Biochemist: A histidine sits beside a run of acidic residues on a helix of our target, a ferredoxin from Hyphomicrobiales. The binder is an antibody Fv, numbered sequentially along each chain.

Target: MADGAFTVIDRAGASHLLPGIDGMSLMEILRAAEMPIKATCGGAAACGTCHVFVEPDYAARLPEPNEEEQDQLDHILCVEANSRLACQILWDKKKIDGLSVTLAPEE

Starting design: VH: QVQLLESGAELARPGASVKLSCKASGYTFTYHRMQWVRQRPGQGLEWIGAINPRNGKTRYSQKFKGKATLTADTSSSTASMQLSSLASEDSAVYYCARSRGGFDYWGQGTSVTVSS VL: DIQMTQSPSSLSASLGGKVTITCKANQDVKGFVAWYQHKPGKGPRLLIYYASRLHSGISSRFSGSGSGRDYSFSISNLEPEDAATYYCLQSGSSTRTFGGGTKLEIK

In silico complex, binder last:
Amino acid sequence: MADGAFTVIDRAGASHLLPGIDGMSLMEILRAAEMPIKATCGGAAACGTCHVFVEPDYAARLPEPNEEEQDQLDHILCVEANSRLACQILWDKKKIDGLSVTLAPEE
Amino acid sequence: QVQLLESGAELARPGASVKLSCKASGYTFTYHRMQWVRQRPGQGLEWIGAINPRNGKTRYSQKFKGKATLTADTSSSTASMQLSSLASEDSAVYYCARSRGGFDYWGQGTSVTVSS
Amino acid sequence: DIQMTQSPSSLSASLGGKVTITCKANQDVKGFVAWYQHKPGKGPRLLIYYASRLHSGISSRFSGSGSGRDYSFSISNLEPEDAATYYCLQSGSSTRTFGGGTKLEIK
Repeated sequence: MADGAFTVIDRAGASHLLPGIDGMSLMEILRAAEMPIKATCGGAAACGTCHVFVEPDYAARLPEPNEEEQDQLDHILCVEANSRLACQILWDKKKIDGLSVTLAPEE
Repeated sequence: QVQLLESGAELARPGASVKLSCKASGYTFTYHRMQWVRQRPGQGLEWIGAINPRNGKTRYSQKFKGKATLTADTSSSTASMQLSSLASEDSAVYYCARSRGGFDYWGQGTSVTVSS
Repeated sequence: DIQMTQSPSSLSASLGGKVTITCKANQDVKGFVAWYQHKPGKGPRLLIYYASRLHSGISSRFSGSGSGRDYSFSISNLEPEDAATYYCLQSGSSTRTFGGGTKLEIK
């Protein structure tokens, strides 16, 4: 995989290895792979339906959520330290190749 | 269990400043924004503003810009609001509240009375 | 700041009855409306969030619905302890706005 890869743990606990794709967000990659996320706002950070948990070691490598992302996280009950909106995570092989994310429960 | 414990009642003169505090316990302080709300006697609830304790960034209702200043101290899990240039219309009960879904936990309220 | 128009400002109802309160926003708030109960001398209590979701520990006698700009809140099978002032809150923008409140009296 030329641009790297990442692991998705779905809501049933199954692991899926997906390619990293330059120029795409994790939400776009997850939807292209037909993973079960709604992404109702289409990546505009206007909803929380693309909520994932990022493996803590990799979460520390990402920029902190901006205030628009935090607005949506504020509406979510199951938020944890490593909660992110997948639409706000752009693929960057150098930073996050090999990361693992877990799909958060639907709310 | 989640608790938001607010500071005690304040009596102030016009033109003075007061600082109200809200100490959080029972949850991780930096995971959730803290909101501030007031109620003047005989009036409804008014949203004042919010602070993200993780990064210190704030938002204010247009009405309270220049009146309220929000801060947070992560080492003591305490959010604070300073009210400046107090006037009689600032006499109210002031609440802090945590954001999780909605404003799911509230402090007991702090009474501020501004009198000459 | 978004305006929230709450109606009615007061109402009176009988034990065992049902009441409905409405809030209208002047902009689409995308379902991010919550409903609060407030009694004198106490902090407000969250009842409903995200238009229709019942907060943990709240009786199913409370319900909410709505989308876009128009939201409704109902209490069925009224009990004496339901006498209170009720507020909607929008959180669909960078700021928050309470409705003007509805004082409910139980006959």

Structural biologist: That histidine is target H75, and the acids are E67, D71 and D74. Every structure and binding effect here, however believable, is computed rather than measured.

Biochemist: What does heavy-chain Y31R + K57R with light-chain S91R do?

Structural biologist: Y31 lies against target E80 and A81, K57 against E67, and S91 hydrogen-bonds to H75. The variant is far inferior by the score, with no reliable pose. Arginine may be too bulky beside H75, though any of the substitutions could be responsible.

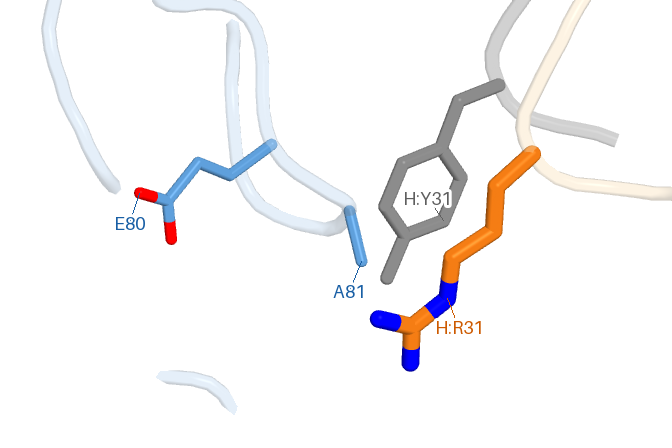
Heavy-chain Y31R near target E80 and A81, with the old side chain gray, the new one orange and target residues blue. The close-ups each come from a single predicted structure, whose polar contacts are dashed; the text counts only contacts that most of the models share.

Biochemist: And heavy-chain R54Y with light-chain F32L + R96H?

Structural biologist: R54 grazes target P65 and A81, F32 rests on H75, and R96 brushes D71, D74 and H75. The combination is predicted to be strongly deleterious. Its placement is uncertain; losing positive charge and an aromatic partner for histidine could both matter.

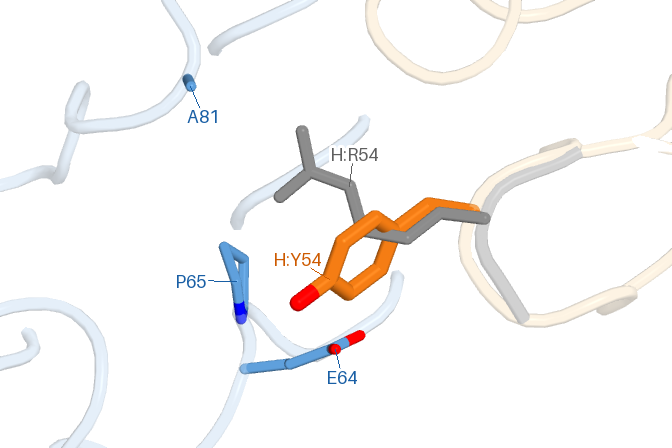
Heavy-chain R54Y with target E64, P65 and A81.

Biochemist: What about heavy-chain N52L + R100A?

Structural biologist: N52 skims target E67 and Q70, while R100 lies on L77 and hydrogen-bonds to its backbone. The pair is predicted to be neutral, so the start remains the running best. L52 packs against Q70, A100 still meets L77, and heavy-chain R54 gains a salt bridge to E64. These may offset losses, including the backbone bond to L77.

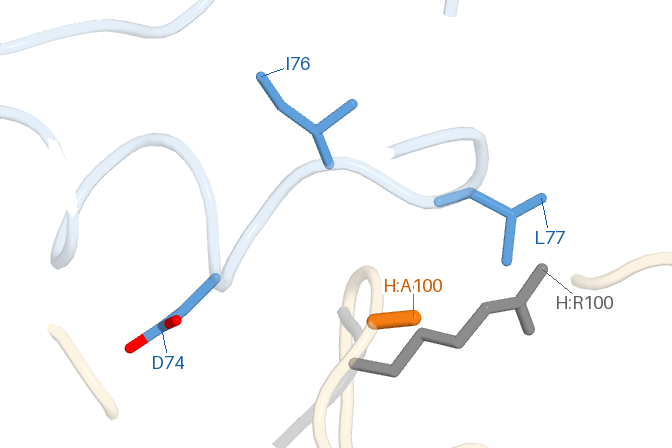
Heavy-chain R100A with target D74, I76 and L77.

Biochemist: Suppose we take heavy-chain R100I with light-chain R53H?

Structural biologist: These arginines hydrogen-bond to the backbone of target L77 and E107, respectively. By the score, the result is far inferior, and no dependable pose emerges. Alanine is tolerated at 100, so isoleucine's branching or the light-chain substitution may be the difficulty.

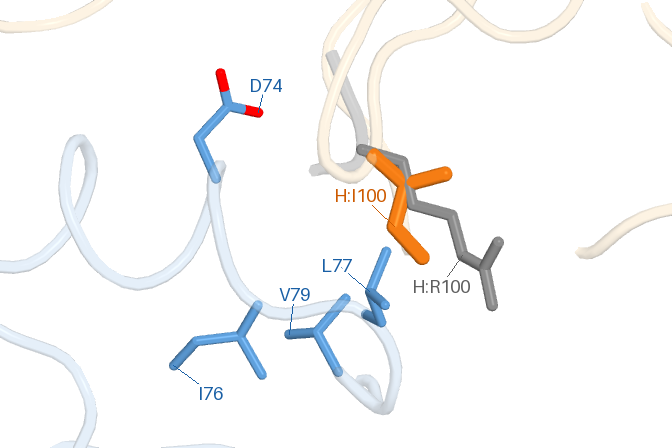
Heavy-chain R100I with target D74, I76, L77 and V79.

Biochemist: How does heavy-chain R59H + G101R fare?

Structural biologist: R59 forms a salt bridge with target D71, and G101, in CDR-H3, bonds backbone to backbone with D74. The prediction is strongly deleterious, leaving the complex uncertain. Histidine probably weakens the charge pairing, and so close a backbone approach may leave no room for arginine.

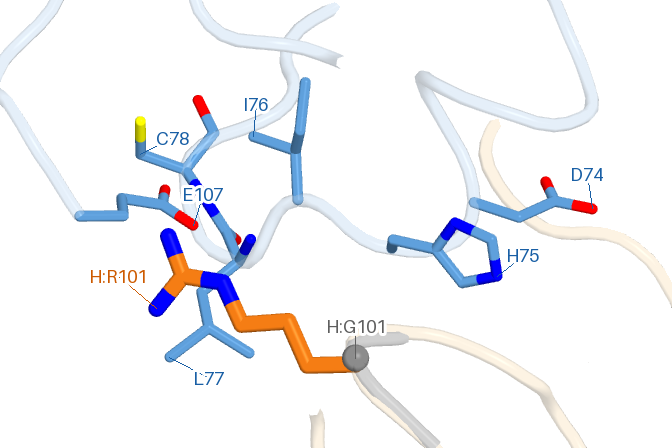
Heavy-chain G101R with target D74, H75, I76 and L77.

Biochemist: And heavy-chain G101Y with light-chain K30F?

Structural biologist: G101 has that bond to target D74; K30 only grazes A46. This variant is far inferior by the score and lacks a trustworthy pose. Crowding at 101 is again plausible.

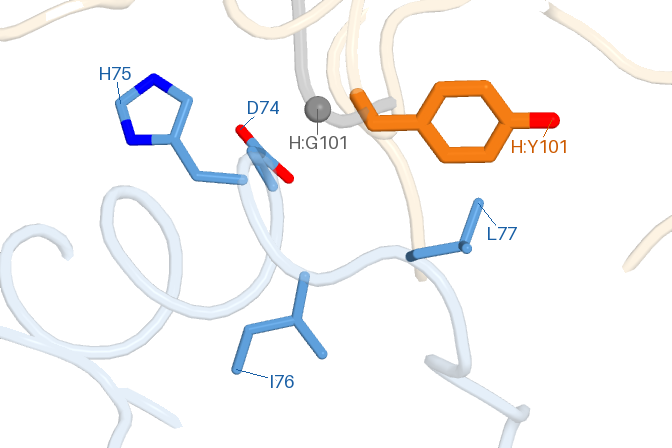
Heavy-chain G101Y with target D74, H75, I76 and L77.

Biochemist: What happens with heavy-chain H32Y + R33K + F103L?

Structural biologist: H32 and F103 have no steady target contact, but R33, in CDR-H1, bridges target E67, D71 and D74. The set is predicted to be very deleterious, with no settled pose. Lysine keeps the charge but lacks the broad guanidinium group that can span several carboxylates.

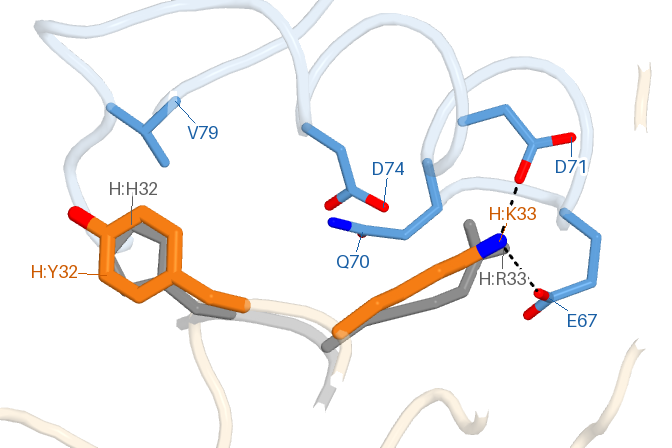
Heavy-chain R33K + H32Y with target E67, D71, D74 and V79.

Biochemist: Then heavy-chain R33A + R100K?

Structural biologist: R33 engages those acids, and R100 holds target L77. The score puts this far below the running best, and the docking is unreliable. Alanine presumably leaves the acid cluster without its central countercharge.

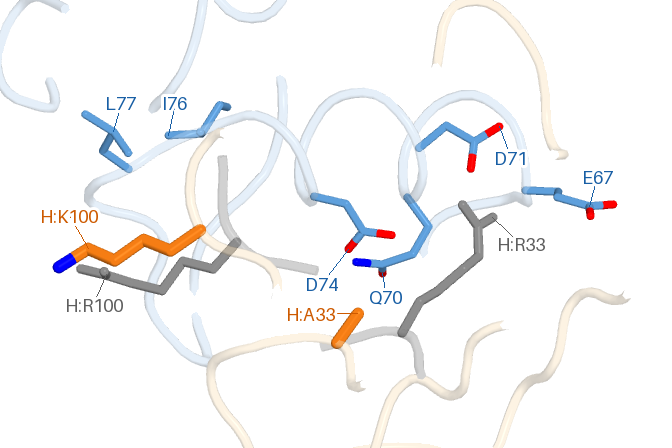
Heavy-chain R33A + R100K with target E67, D71, D74 and L77.

Biochemist: What of heavy-chain S99R with light-chain Y49W + R53K?

Structural biologist: S99 sits against target D74, framework Y49 against L77, and R53 bonds to the E107 backbone. Together the substitutions are predicted to be strongly deleterious. Without a credible pose, I can only suspect that the larger residues at 99 and 49 crowd the interface.

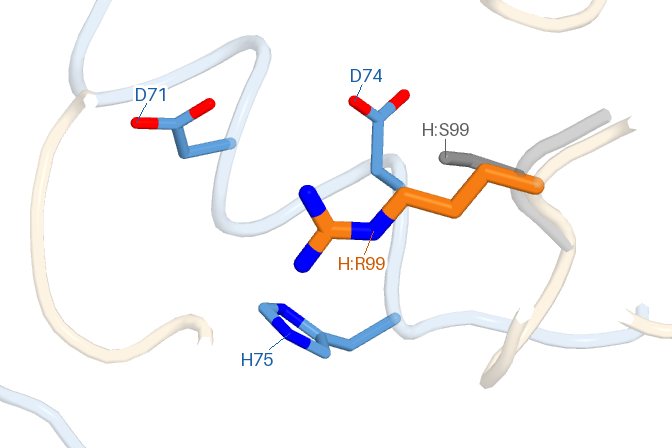
Heavy-chain S99R with target D71, D74 and H75.

Biochemist: And heavy-chain R33K + G101L?

Structural biologist: Both original residues meet target D74, through side chain and backbone respectively. The variant is far inferior by the score, its pose unresolved. Lost reach or added bulk could each explain that.

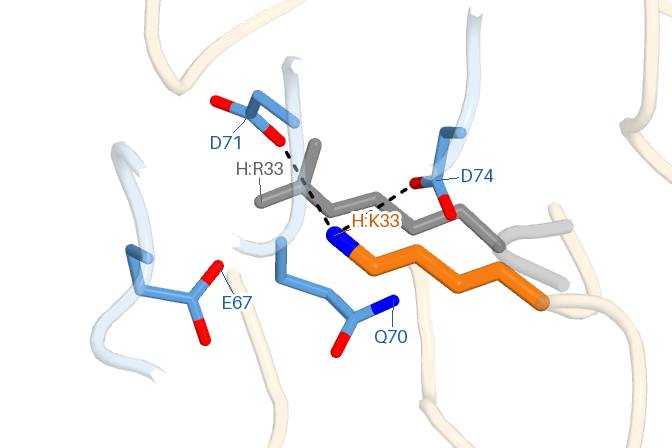
Heavy-chain R33K with target E67, Q70, D71 and D74.

Biochemist: How about heavy-chain Y31F + R33H?

Structural biologist: Y31 contacts target E80 and A81, and R33 the helical acids. A large deleterious effect is predicted, with no convincing pose. Phenylalanine merely drops a hydroxyl, so I suspect the short, mostly uncharged histidine.

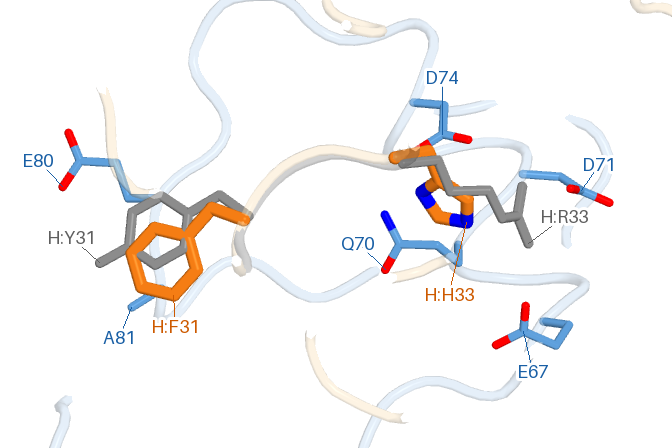
Heavy-chain R33H + Y31F with target E67, D71, D74, E80 and A81.

Biochemist: What comes of heavy-chain N52S with light-chain Y49H + R53N?

Structural biologist: N52 brushes target E67 and Q70, Y49 packs against L77, and R53 reaches E107. This is predicted to be neutral and is not kept. S52 grazes Q70, H49 grazes L77, and N53 loses steady contact, while light-chain R96 gains a salt bridge to D71. The E107 bond seems dispensable.

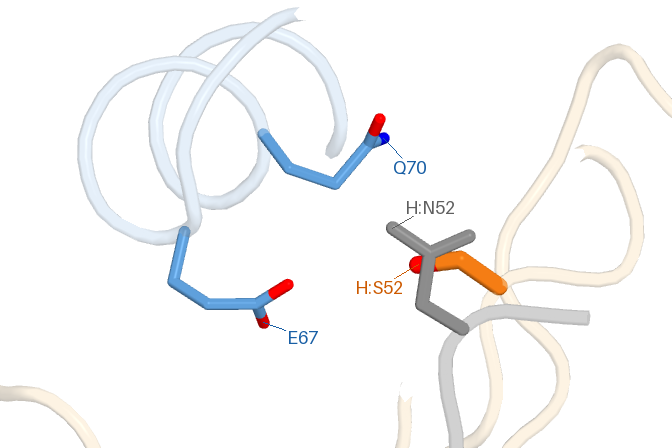
Heavy-chain N52S with target E67 and Q70.

Biochemist: And heavy-chain T28S with light-chain H55F?

Structural biologist: Neither original residue touches the target steadily. The variant is superior by the score and becomes the running best. S28 stays clear, but F55, in CDR-L2, packs against target L77. A nonpolar ring suits leucine, making it the likelier contributor, although the substitutions come together.

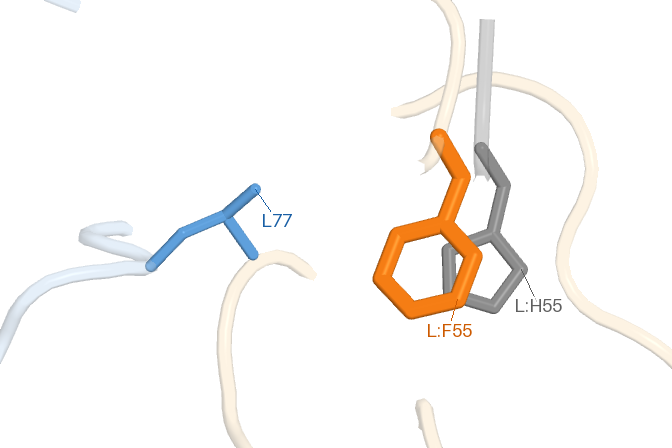
Light-chain H55F with target L77.

Biochemist: On that background, what does heavy-chain N52L + R100A + D104G do?

Structural biologist: N52 now hydrogen-bonds to target E67, R100 holds L77, and D104 has no steady contact. The set is predicted to be beneficial and is carried forward as the running best. L52 packs against Q70, A100 lightly touches D74, I76 and L77, and G104 stays clear. Heavy-chain R54 gains a salt bridge to E64 and hydrogen bonds to Q70 and the P65 backbone, while heavy-chain N55 and K57 loosen from E67. Removing a negative charge may suit this acidic target, but the background also differs from the neutral N52L + R100A variant, so D104G cannot take sole credit.

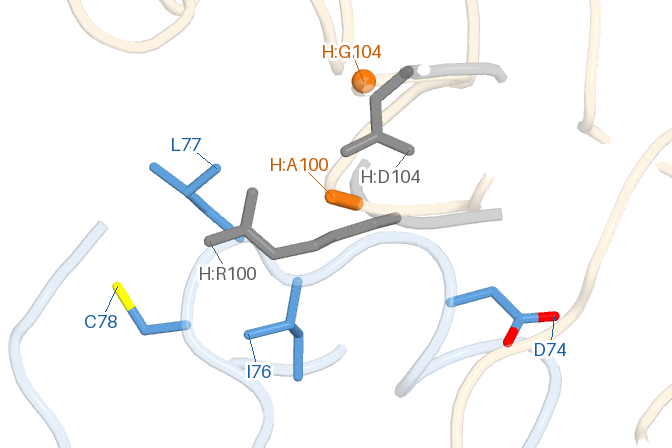
Heavy-chain R100A + D104G with target D74, I76, L77 and C78.

Biochemist: What about heavy-chain Y31Q + G101S with light-chain F32K?

Structural biologist: Y31 rests on target A81, G101 bonds to D74, and F32 packs against H75. By the score, this is far inferior to the running best. The pose shifts: Q31 adds a backbone bond to Q70, S101 bonds to H75 instead of D74, and K32 only skims Q72. Light-chain S91 loses its side-chain hold on H75, so the new bonds apparently cannot replace the original fit.

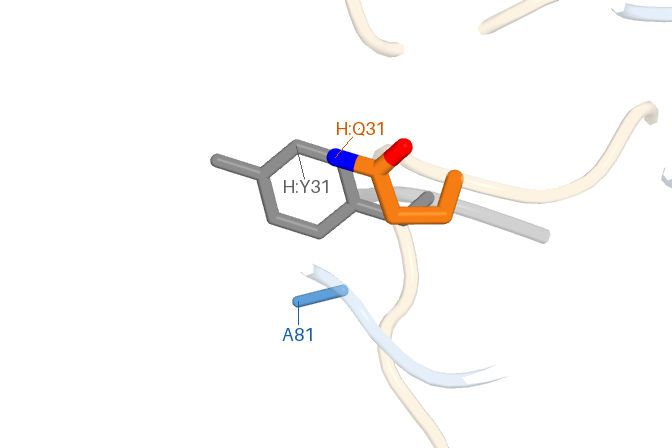
Heavy-chain Y31Q with target A81.

Biochemist: And heavy-chain R54S + S99D with light-chain F55L?

Structural biologist: R54 engages target E64, P65 and Q70, S99 meets D74, and F55 covers L77. The change is predicted to be deleterious. L55 still packs against L77, but S54 has no steady contact and D99 puts negative charge beside D74. Lost attraction and added repulsion probably both count.

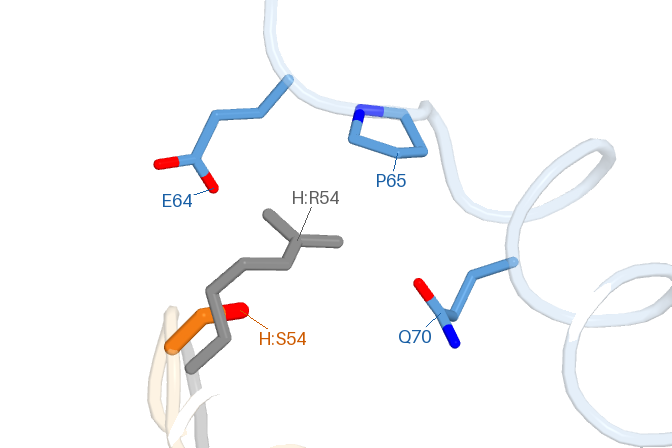
Heavy-chain R54S with target E64, P65 and Q70.

Biochemist: How does heavy-chain N55T + A100H with light-chain S91T compare?

Structural biologist: N55 grazes target E67, A100 brushes D74, I76 and L77, and S91 both bonds to and packs against H75. It is inferior by the score. T55 loses contact, T91 keeps the hydrogen bond without the packing, and H100 regains packing and a backbone bond at L77. These mixed contacts do not clearly explain the decline.

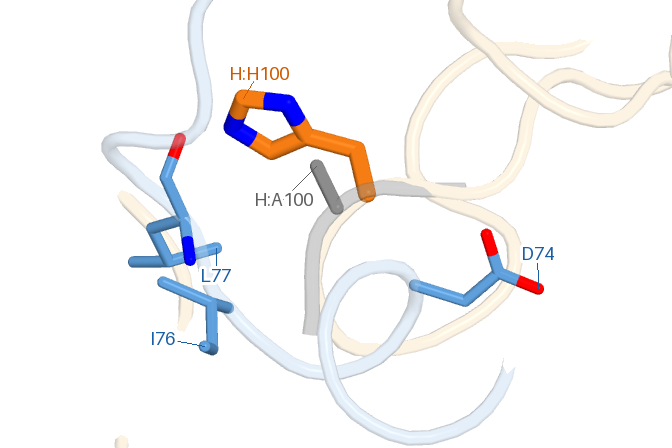
Heavy-chain A100H with target D74, I76 and L77.

Biochemist: Which design is best overall?

Structural biologist: The one carrying heavy-chain T28S + N52L + R100A + D104G and light-chain H55F. It is far superior to the start by the score, with a confidently predicted interface.

Final design: VH: QVQLLESGAELARPGASVKLSCKASGYSFTYHRMQWVRQRPGQGLEWIGAILPRNGKTRYSQKFKGKATLTADTSSSTASMQLSSLASEDSAVYYCARSAGGFGYWGQGTSVTVSS VL: DIQMTQSPSSLSASLGGKVTITCKANQDVKGFVAWYQHKPGKGPRLLIYYASRLFSGISSRFSGSGSGRDYSFSISNLEPEDAATYYCLQSGSSTRTFGGGTKLEIK

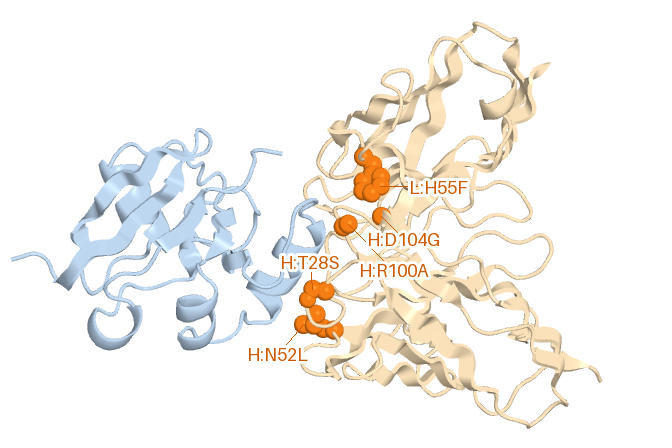
The whole final complex, with the target pale blue, the binder pale orange and side chains differing from the start as orange spheres.

Biochemist: So what does this target want from a binder?

Structural biologist: The predictions favor arginines facing its acids: heavy-chain R33 at target E67, D71 and D74, R59 at E67 and D71, and R54 at E64. Near target D74, they favor small, uncharged heavy-chain S99 and G101. Light-chain F32 and S91 give target H75 a ring and a small hydrogen-bonding partner, light-chain Y49 and F55 cover L77, and heavy-chain L52 packs against Q70. With the caveat that every variant combines substitutions, the predictions argue against replacing heavy-chain R33, even with lysine, adding any side chain at heavy-chain 101, stripping the ring from light-chain 32, or placing an acid beside target D74.